Substitutions in a minibinder against a bacterial toxin 44 domain

The target was a Bacterial toxin 44 domain-containing protein from Bacillaceae.

Target sequence: MLSNTVKHFKYPNEVSKKIGWLLAEVIFTQWQVETAHFTSKNFKKNNNFAGQTCHPGLPLSSRGTVKPKSEGGYYIKYDDPIKGYVDFVLSHSRYDKVKTYKTANEQFKEKKDQEESK

Starting binder sequence: MKLSKYEQKIVKKVGKATSELKEFKKKYPNNLKAVIKFAEKLTERMKKEFDDDVVIYVRAILALIIYNL

Modelled complex:
């Protein structure tokens, strides 16, 4: 677990700066959960940090080679995983409430609460 | 995947911190506030040895334990 994750420790700070309000440790925790500590086929095959899935408005070329096990459909395949993650976060309303919190603990709690209520 | 000597040091120190936090959480499983405070102490210990990027990594690893992620 730690041996895989330590290779990626510098990226979350860059991504946090690009988003502007999502804290770097929150990003990295999400990535670790969603990629099974950077071992998932979706991460390796699709450059997808967060289990992000295609919606009907996306072109067929965005369909990844690995499908979600329990939901059907397709994961999104990105050429640039950092840009893909940033664009997804900035375009999805689920992050609007997280944006209102300034501390990592608050952002973690909000994300945990959203997972439990959904 | 080969780790640099610096990365090996990080993994060793973070591994010890995660073990300490897991033990603390077993003793105080229903006191999230105390668990968070203990994790902050562990993070401050790591801050003395490492730069900000490593500290962010430490916080993210400890958050997995704090919030059962």
């Amino acid at each position: 677990m730690l041996s895989n994750t330590v290779k990626h420790f510098k990226y979350p700070n860059e991504v946090s700066k690009k988003i502007g309000w999502l804290l770097a440790e929150v990003i990295f925790t999400q990535w670790q959960v969603e990629t099974a500590h950077f071992t998932s086929k979706n991460f390796k095959k699709n450059n997808n940090f967060a289990g992000q899935t295609c919606h009907p408005g996306l072109p067929l070329s965005s369909r990844g080679t690995v499908k979600p096990k329990s939901e059907g459909g397709y994961y999104i395949k990105y050429d640039d995983p950092i840009k893909g993650y940033v664009d997804f976060v900035l375009s999805h309303s689920r992050y609007d409430k997280v944006k209102t919190y300034k501390t990592a603990n608050e952002q973690f709690k909000e994300k945990k609460d959203q997972e439990e209520s959904k | 995947m080969k780790l640099s000597k610096y990365e090996q040091k990080i993994v060793k120190k973070v591994g010890k911190a995660t073990s300490e936090l897991k033990e603390f959480k077993k003793k105080y499983p229903n006191n999230l506030k105390a668990v968070i405070k203990f994790a902050e102490k562990l993070t401050e210990r790591m801050k003395k040895e490492f730069d900000d990027d490593v500290v962010i990594y430490v916080r993210a690893i400890l958050a997995l334990i704090i919030y059962n992620l």

All structures and outcomes here were predicted by a model, not measured, and real binding may differ.

The first design made the substitution Ala60→Ser in the binder's third helix, where alanine touched target Glu25, Phe28 and Thr29. The variant was predicted to bind more avidly than the starting binder and became the baseline, the design on which further substitutions were made. Ser60 stayed against target Phe28 and Thr29 and hydrogen-bonded to Gln32. Its hydroxyl probably supplied a polar partner while adding little bulk.

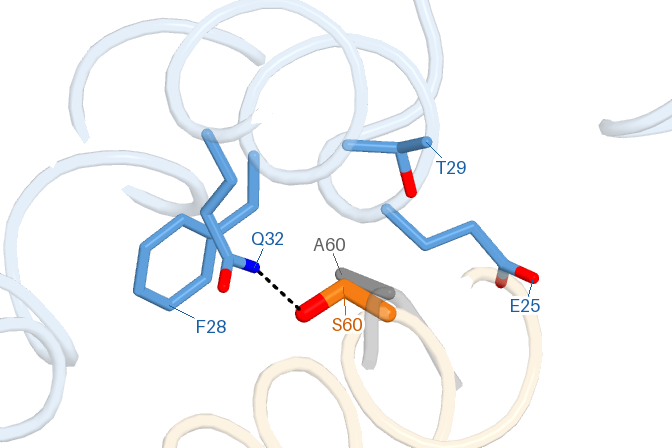
Ala60→Ser, with the old side chain in gray, the new one in orange, and target Glu25, Phe28, Thr29 and Gln32 in blue. Here and below, any dashes link polar atoms that lie close in one sampled model; the text goes by what most predictions agree on, which may be fewer bonds.

Glu7→Arg/Ile56→Leu/Leu69→Tyr came next. In the first helix, Glu7 touched target Val6; in the third, Ile56 lay against target Asn13, Ala24 and Glu25; and terminal Leu69 grazed target Thr29 and Val33. Introduced together, the substitutions were a large setback for predicted binding and were dropped. The model could not place this binder reliably, so the contacts offered no explanation.

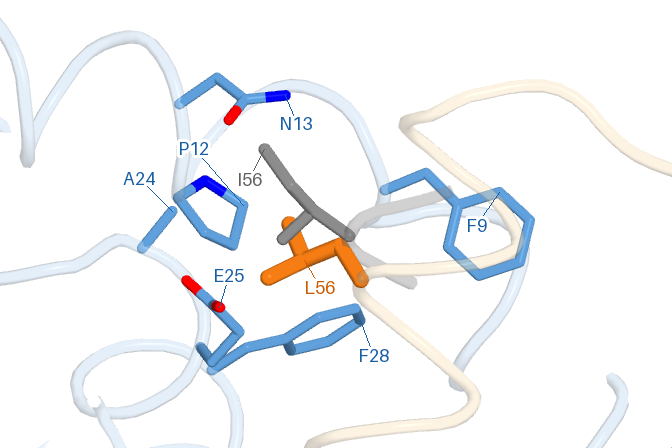
Ile56→Leu near target Asn13, Ala24 and Glu25.

Tyr67→Leu replaced a ring near the end of the third helix that only brushed target Asn105. Binding was expected to be on par with the baseline, so tyrosine stayed. Leu67 met target Phe108, and binder Asp53 and Leu69 gained contacts with target Lys10 and Val33, respectively. The tyrosine was apparently dispensable.

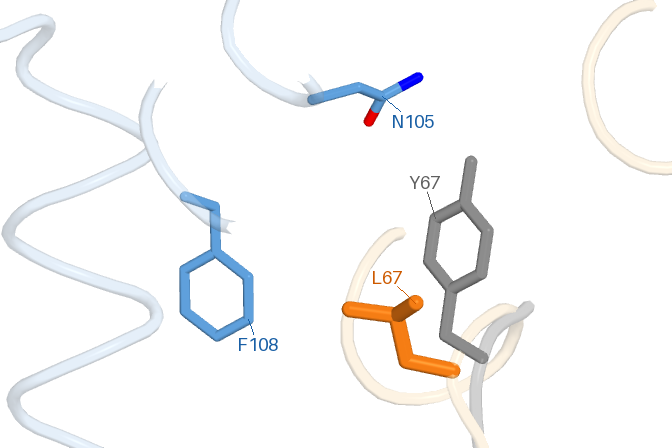
Tyr67→Leu beside target Asn105 and Phe108.

Ile61→Gln put an amide in place of a third-helix side chain that rested on target Leu2. Predicted affinity improved, and this design became the baseline. Gln61 still touched target Leu2 and added a hydrogen bond to Gln32, while binder Ser60 gained hydrogen bonds to target Thr29. This polar network probably outweighed the contacts lost by binder Val14 and Tyr57.

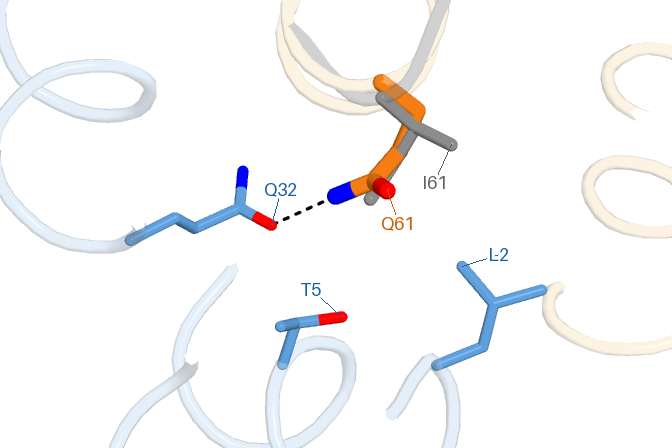
Ile61→Gln with target Leu2, Thr5 and Gln32.

Lys2→Glu/Leu3→Gln altered the binder's opening loop, where the Lys2 backbone hydrogen-bonded to target Lys7 and Leu3 touched target Ser3 and Lys7. Modelled affinity came out far behind the baseline, and the pair was discarded. Neither new residue kept a steady hold on the target, and binder Met1 and Glu7 lost their packing against target Lys7. The loop seemed to have come loose, though either substitution could have been responsible.

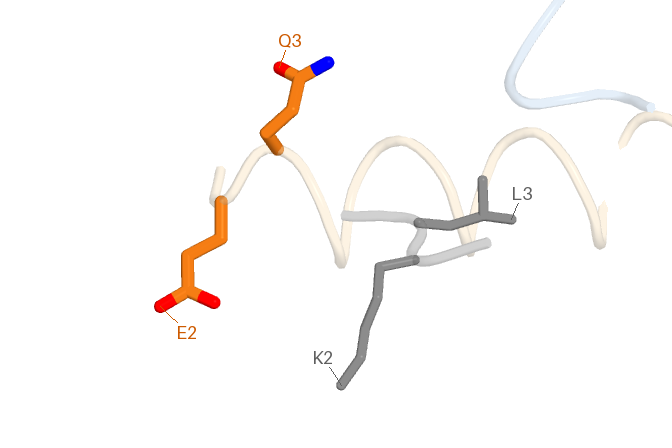
Lys2→Glu/Leu3→Gln, with the old binder laid onto the new pose.

Asp53→Val/Ser60→Met replaced polar residues in the third helix. Asp53 touched target Phe9 and hydrogen-bonded to Asn13, while Ser60 touched target Phe28 and bonded to Thr29 and Gln32. The computed outcome was strongly negative for binding, and the baseline stood. No dependable complex emerged. Neither new side chain could replace those hydrogen bonds, and methionine may have been too large for a site that accepted alanine and serine.

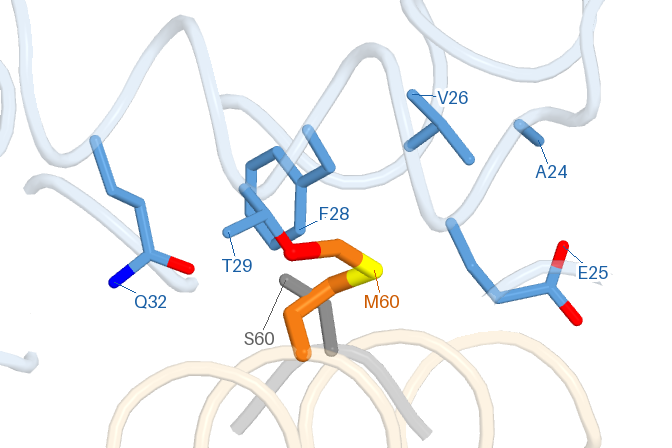
Ser60→Met among target Glu25, Phe28, Thr29 and Gln32.

Ile56→His/Leu64→Phe changed the isoleucine lying against target Asn13, Ala24 and Glu25, and a leucine on the same helix that skimmed target Thr29, Gln32, Val33 and His37. The variant was predicted to bind far less avidly than the baseline and was set aside. His56 kept the same neighbors and Phe64 engaged its own more fully, but binder Tyr57, Tyr67 and Leu69 lost contacts. The rings may have shifted the helix, or histidine may have been costly to bury.

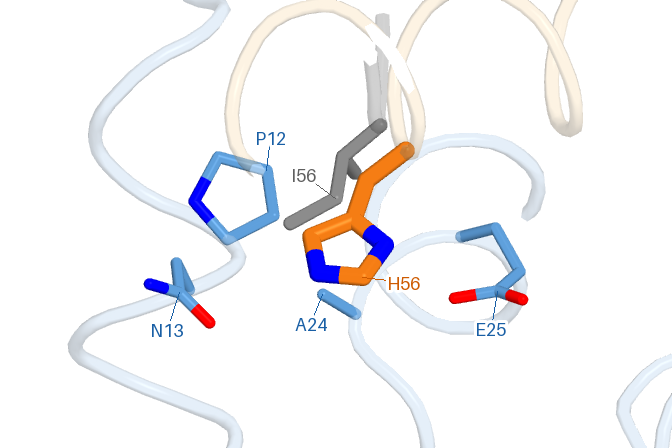
Ile56→His with target Pro12, Asn13, Ala24 and Glu25.

Arg59→His changed a third-helix residue that leaned on target Glu25. In this binder, the substitution was a large setback for modelled binding, and arginine was retained. His59 still touched target Glu25, while binder Asp53 lost its hydrogen bond to target Asn13. A short, rigid ring may fit here less well than a flexible chain, but the contacts did not explain so large a drop.

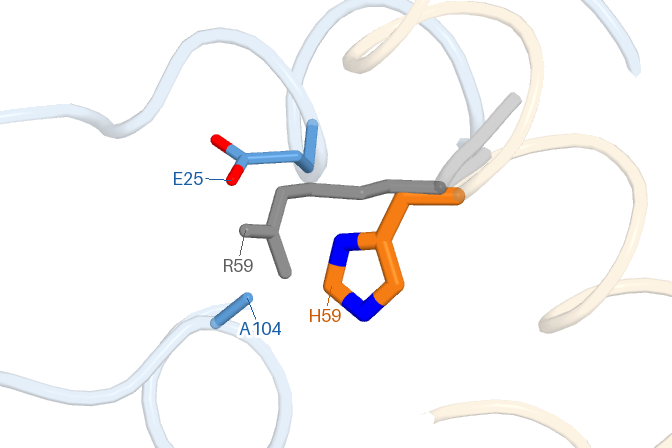
Arg59→His near target Glu25 and Ala104.

Val11→Thr/Tyr57→Arg involved the first and third helices. Val11 touched target Leu2 and Val6, while Tyr57 lay among target Thr5, Val6, Phe9 and Phe28, hydrogen-bonding to Thr5 and the Leu2 backbone. Much weaker binding was expected than for the baseline, which stayed in place. The binder's position became uncertain. This largely nonpolar patch was probably a poor home for an added hydroxyl and a charge.

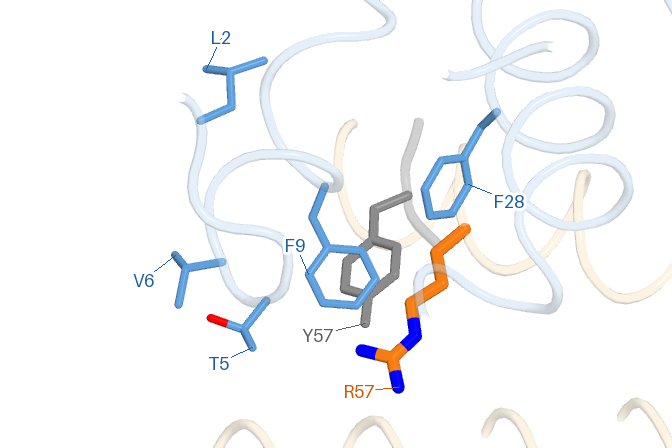
Tyr57→Arg among target Leu2, Thr5, Val6, Phe9 and Phe28.

Val54→Tyr/Ile56→Leu/Tyr67→Asn spanned the third helix. Val54 touched target Phe9, Ile56 met target Asn13, Ala24 and Glu25, and Tyr67 rested on target Asn105. Predicted affinity declined steeply, and nothing was carried forward. With no trustworthy bound structure, the cause remained open. Tyrosine at position 54 may have crowded target Phe9, and replacing Ile56 had again accompanied a large loss.

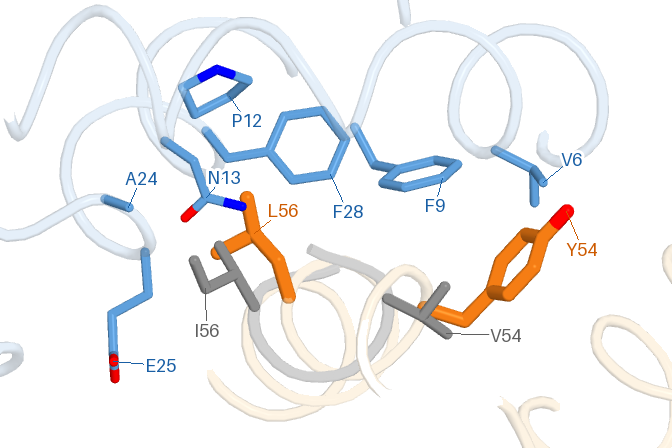
Val54→Tyr/Ile56→Leu near target Phe9, Asn13, Ala24 and Glu25.

Glu23→Lys/Tyr57→Phe paired a first-helix residue that had no lasting target contact with the tyrosine hydrogen-bonded to target Leu2 and Thr5. Set against the baseline, modelled affinity came out ahead, and both substitutions were kept. Phe57 gave up the hydrogen bonds but nestled among target Leu2, Thr5, Val6, Phe9 and Phe28, while Lys23 found no steady partner. A plain aromatic ring probably suited this hydrophobic patch, although the charge reversal may also have contributed.

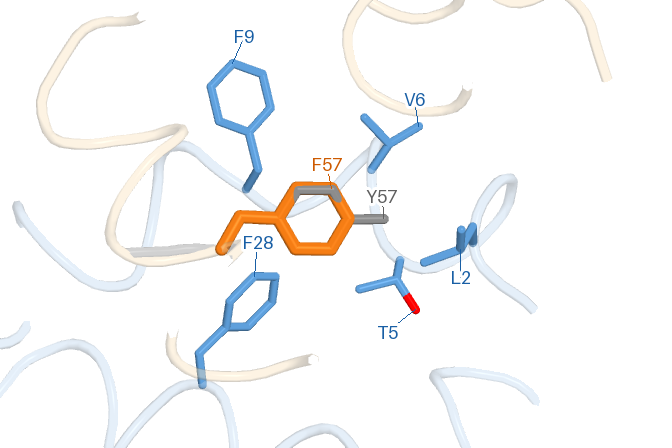
Tyr57→Phe among target Leu2, Thr5, Val6, Phe9 and Phe28.

Ala63→Leu/Tyr67→Phe changed the later turns of the third helix, where Ala63 scarcely reached target Thr29 and Tyr67 touched target Asn105. The computed outcome was positive for binding, making this the baseline. Leu63 reached target Val26, Thr29, Ala104, Asn105 and Phe108, and Phe67 lay against target Asn105, Phe108 and Lys109. Binder Val14 and Leu64 also gained contacts, while Ser60 rearranged its bonding to target Thr29. Together, the substitutions probably buried nonpolar surface that had been left uncovered.

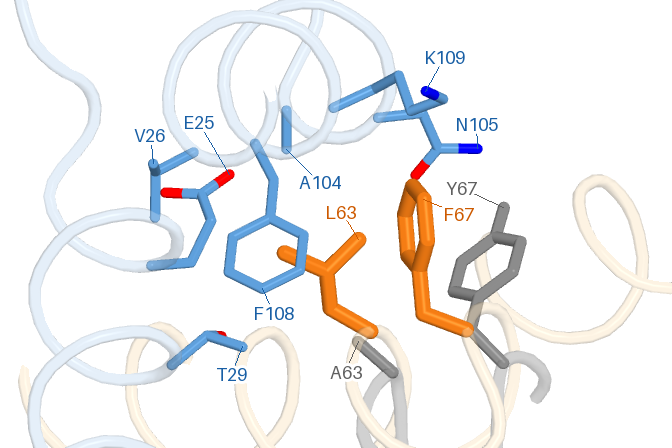
Ala63→Leu/Tyr67→Phe with target Val26, Thr29, Ala104, Asn105, Phe108 and Lys109.

Glu7→Arg was then made alone. The glutamate touched target Val6 and formed a salt bridge with target Lys7. The variant was predicted to bind about as well as the baseline and was not adopted. Arg7 touched only target Val6, and binder Met1 and Lys2 let go of target Lys7. The salt bridge apparently added little, as is common when water competes for exposed charges. This suggested that the earlier loss involving Glu7→Arg owed more to the accompanying substitutions.

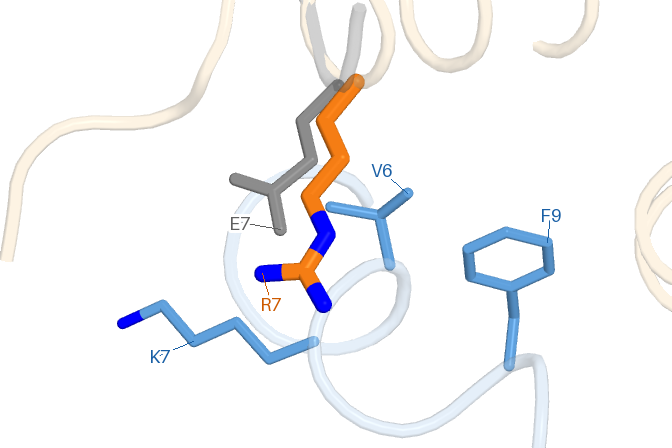
Glu7→Arg beside target Val6, Lys7 and Phe9.

In Met1→Gln/Tyr6→Glu/Arg59→Gln, the original Met1 touched target Lys7, Tyr6 in the first helix had no stable target partner, and Arg59 leaned on target Glu25. Introduced together, these improved predicted binding and entered the baseline. Each glutamine kept its predecessor's contact, Glu6 remained unengaged, and binder Leu3 lost touch with target Lys7. The contacts did not account for the gain.

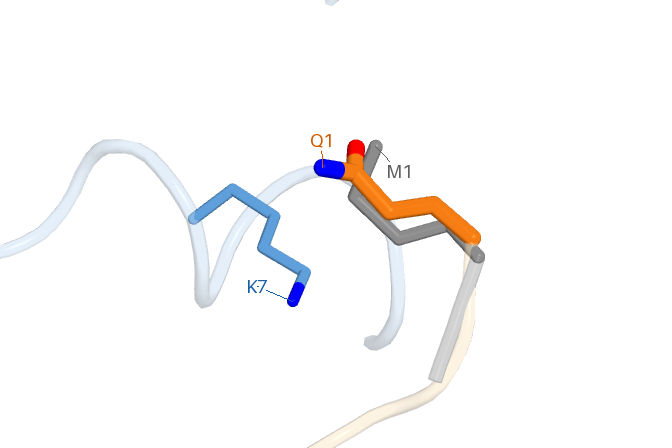
Met1→Gln beside target Lys7.

Gln59→Arg restored the starting residue where glutamine now touched target Glu25. Binding was expected to match the baseline, so glutamine stayed. Arg59 formed a salt bridge with target Glu25, whose benefit may have been offset by the cost of stripping water from the charges. The preceding gain therefore probably came from binder position 1, position 6 or both.

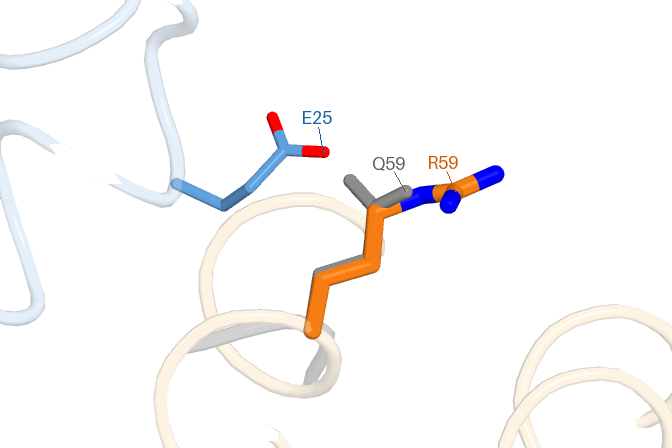
Gln59→Arg beside target Glu25.

Glu7→Ser/Leu64→Ile/Leu69→Val changed the glutamate paired with target Lys7, the leucine against target Thr29, and the terminal leucine against target Val33 and Phe108. Predicted affinity declined from the baseline, which was retained. Ser7 touched only target Val6, Ile64 switched to target Gln32, and Val69 kept its neighbors. Binder Gln1 and Lys2 released target Lys7, and Leu63 traded target Phe108 for Glu25. Since losing the salt bridge had been tolerated before, altered packing along the third helix seemed the likelier cause.

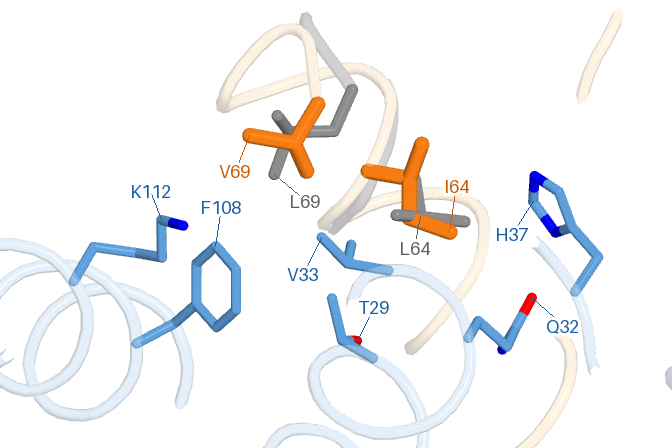
Leu64→Ile/Leu69→Val near target Thr29, Gln32, Val33 and Phe108.

Leu3→Met/Phe57→Asp/Leu63→Gln replaced a loop residue touching target Ser3, the ring in the patch around target Phe9 and Phe28, and the leucine spanning target Val26 and Phe108. Modelled affinity fell far behind the baseline, and the design was dropped. The model found no convincing placement for the binder. Putting a carboxylate and an amide into these hydrophobic sites probably removed important anchors.

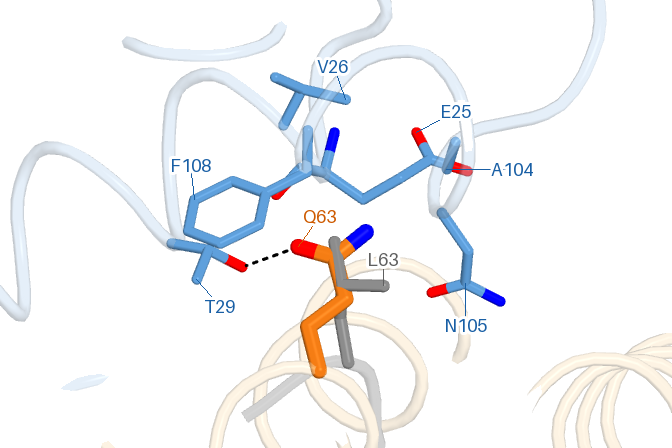
Leu63→Gln among target Val26, Thr29, Ala104, Asn105 and Phe108.

Asp53→Glu/Ile66→Gln altered opposite ends of the third helix, where Asp53 touched target Phe9 and Lys10 and Ile66 grazed target Asn105. The computed outcome was flat for binding, leaving the baseline unchanged. Glu53 kept the same partners, and Gln66 hydrogen-bonded to target Asn105. That bond may simply have replaced bonding to water.

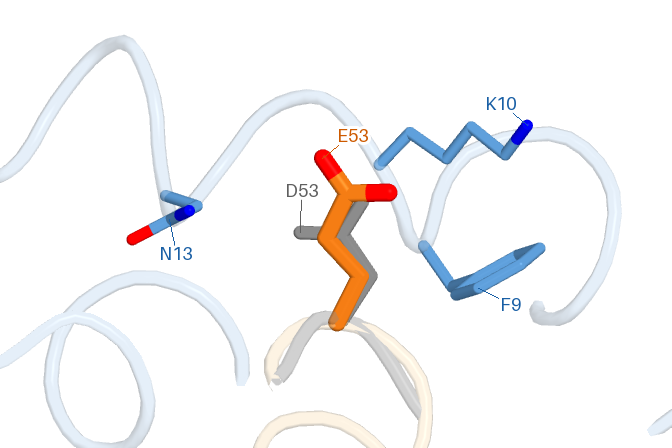
Asp53→Glu near target Phe9, Lys10 and Asn13.

The best design overall carried Met1→Gln/Tyr6→Glu/Glu23→Lys/Tyr57→Phe/Arg59→Gln/Ala60→Ser/Ile61→Gln/Ala63→Leu/Tyr67→Phe. It was predicted to bind far better than the starting binder, with a confidently modelled interface.

Final binder sequence: QKLSKEEQKIVKKVGKATSELKKFKKKYPNNLKAVIKFAEKLTERMKKEFDDDVVIFVQSQLLLIIFNL

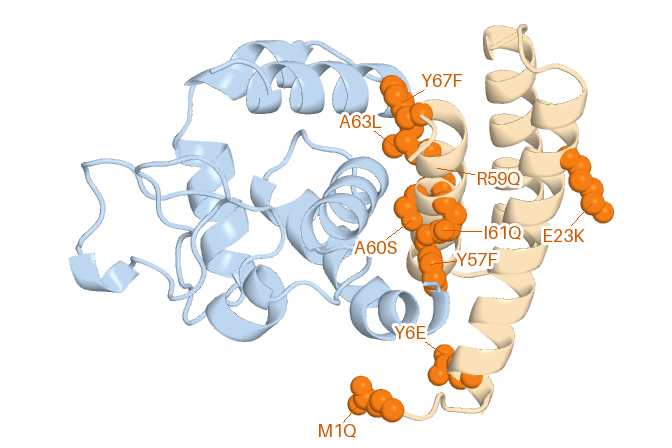
The final complex, with the target in pale blue, the binder in pale orange, and side chains that differ from the start as orange spheres.

The predictions favored a binder whose third helix carried the interface, with hydrophobic anchors flanking a small polar center. One anchor was Phe57, which covered the patch around target Leu2, Val6, Phe9 and Phe28 with help from binder Ile10, Val11, Val14 and Val54. The other was the pair Leu63 and Phe67, against target Asn105 and Phe108. Between them, a small hydroxyl at binder position 60 and an amide at 61 each improved predicted binding, both reaching target Gln32. Binder position 59 accepted flexible glutamine or arginine, and salt bridges to target Lys7 or Glu25 made little difference.

The predictions disfavored histidine at binder position 59. They also went against designs that put a charge at 57, polar residues at 11 or 63, or bulkier side chains at 54, 60 or 64, and those that replaced Ile56 or both Lys2 and Leu3. Those substitutions were made only in combination, so each is a caution rather than an established cause. Overall, the predictions favored close nonpolar packing at the anchors and uncharged hydrogen-bonding side chains between them.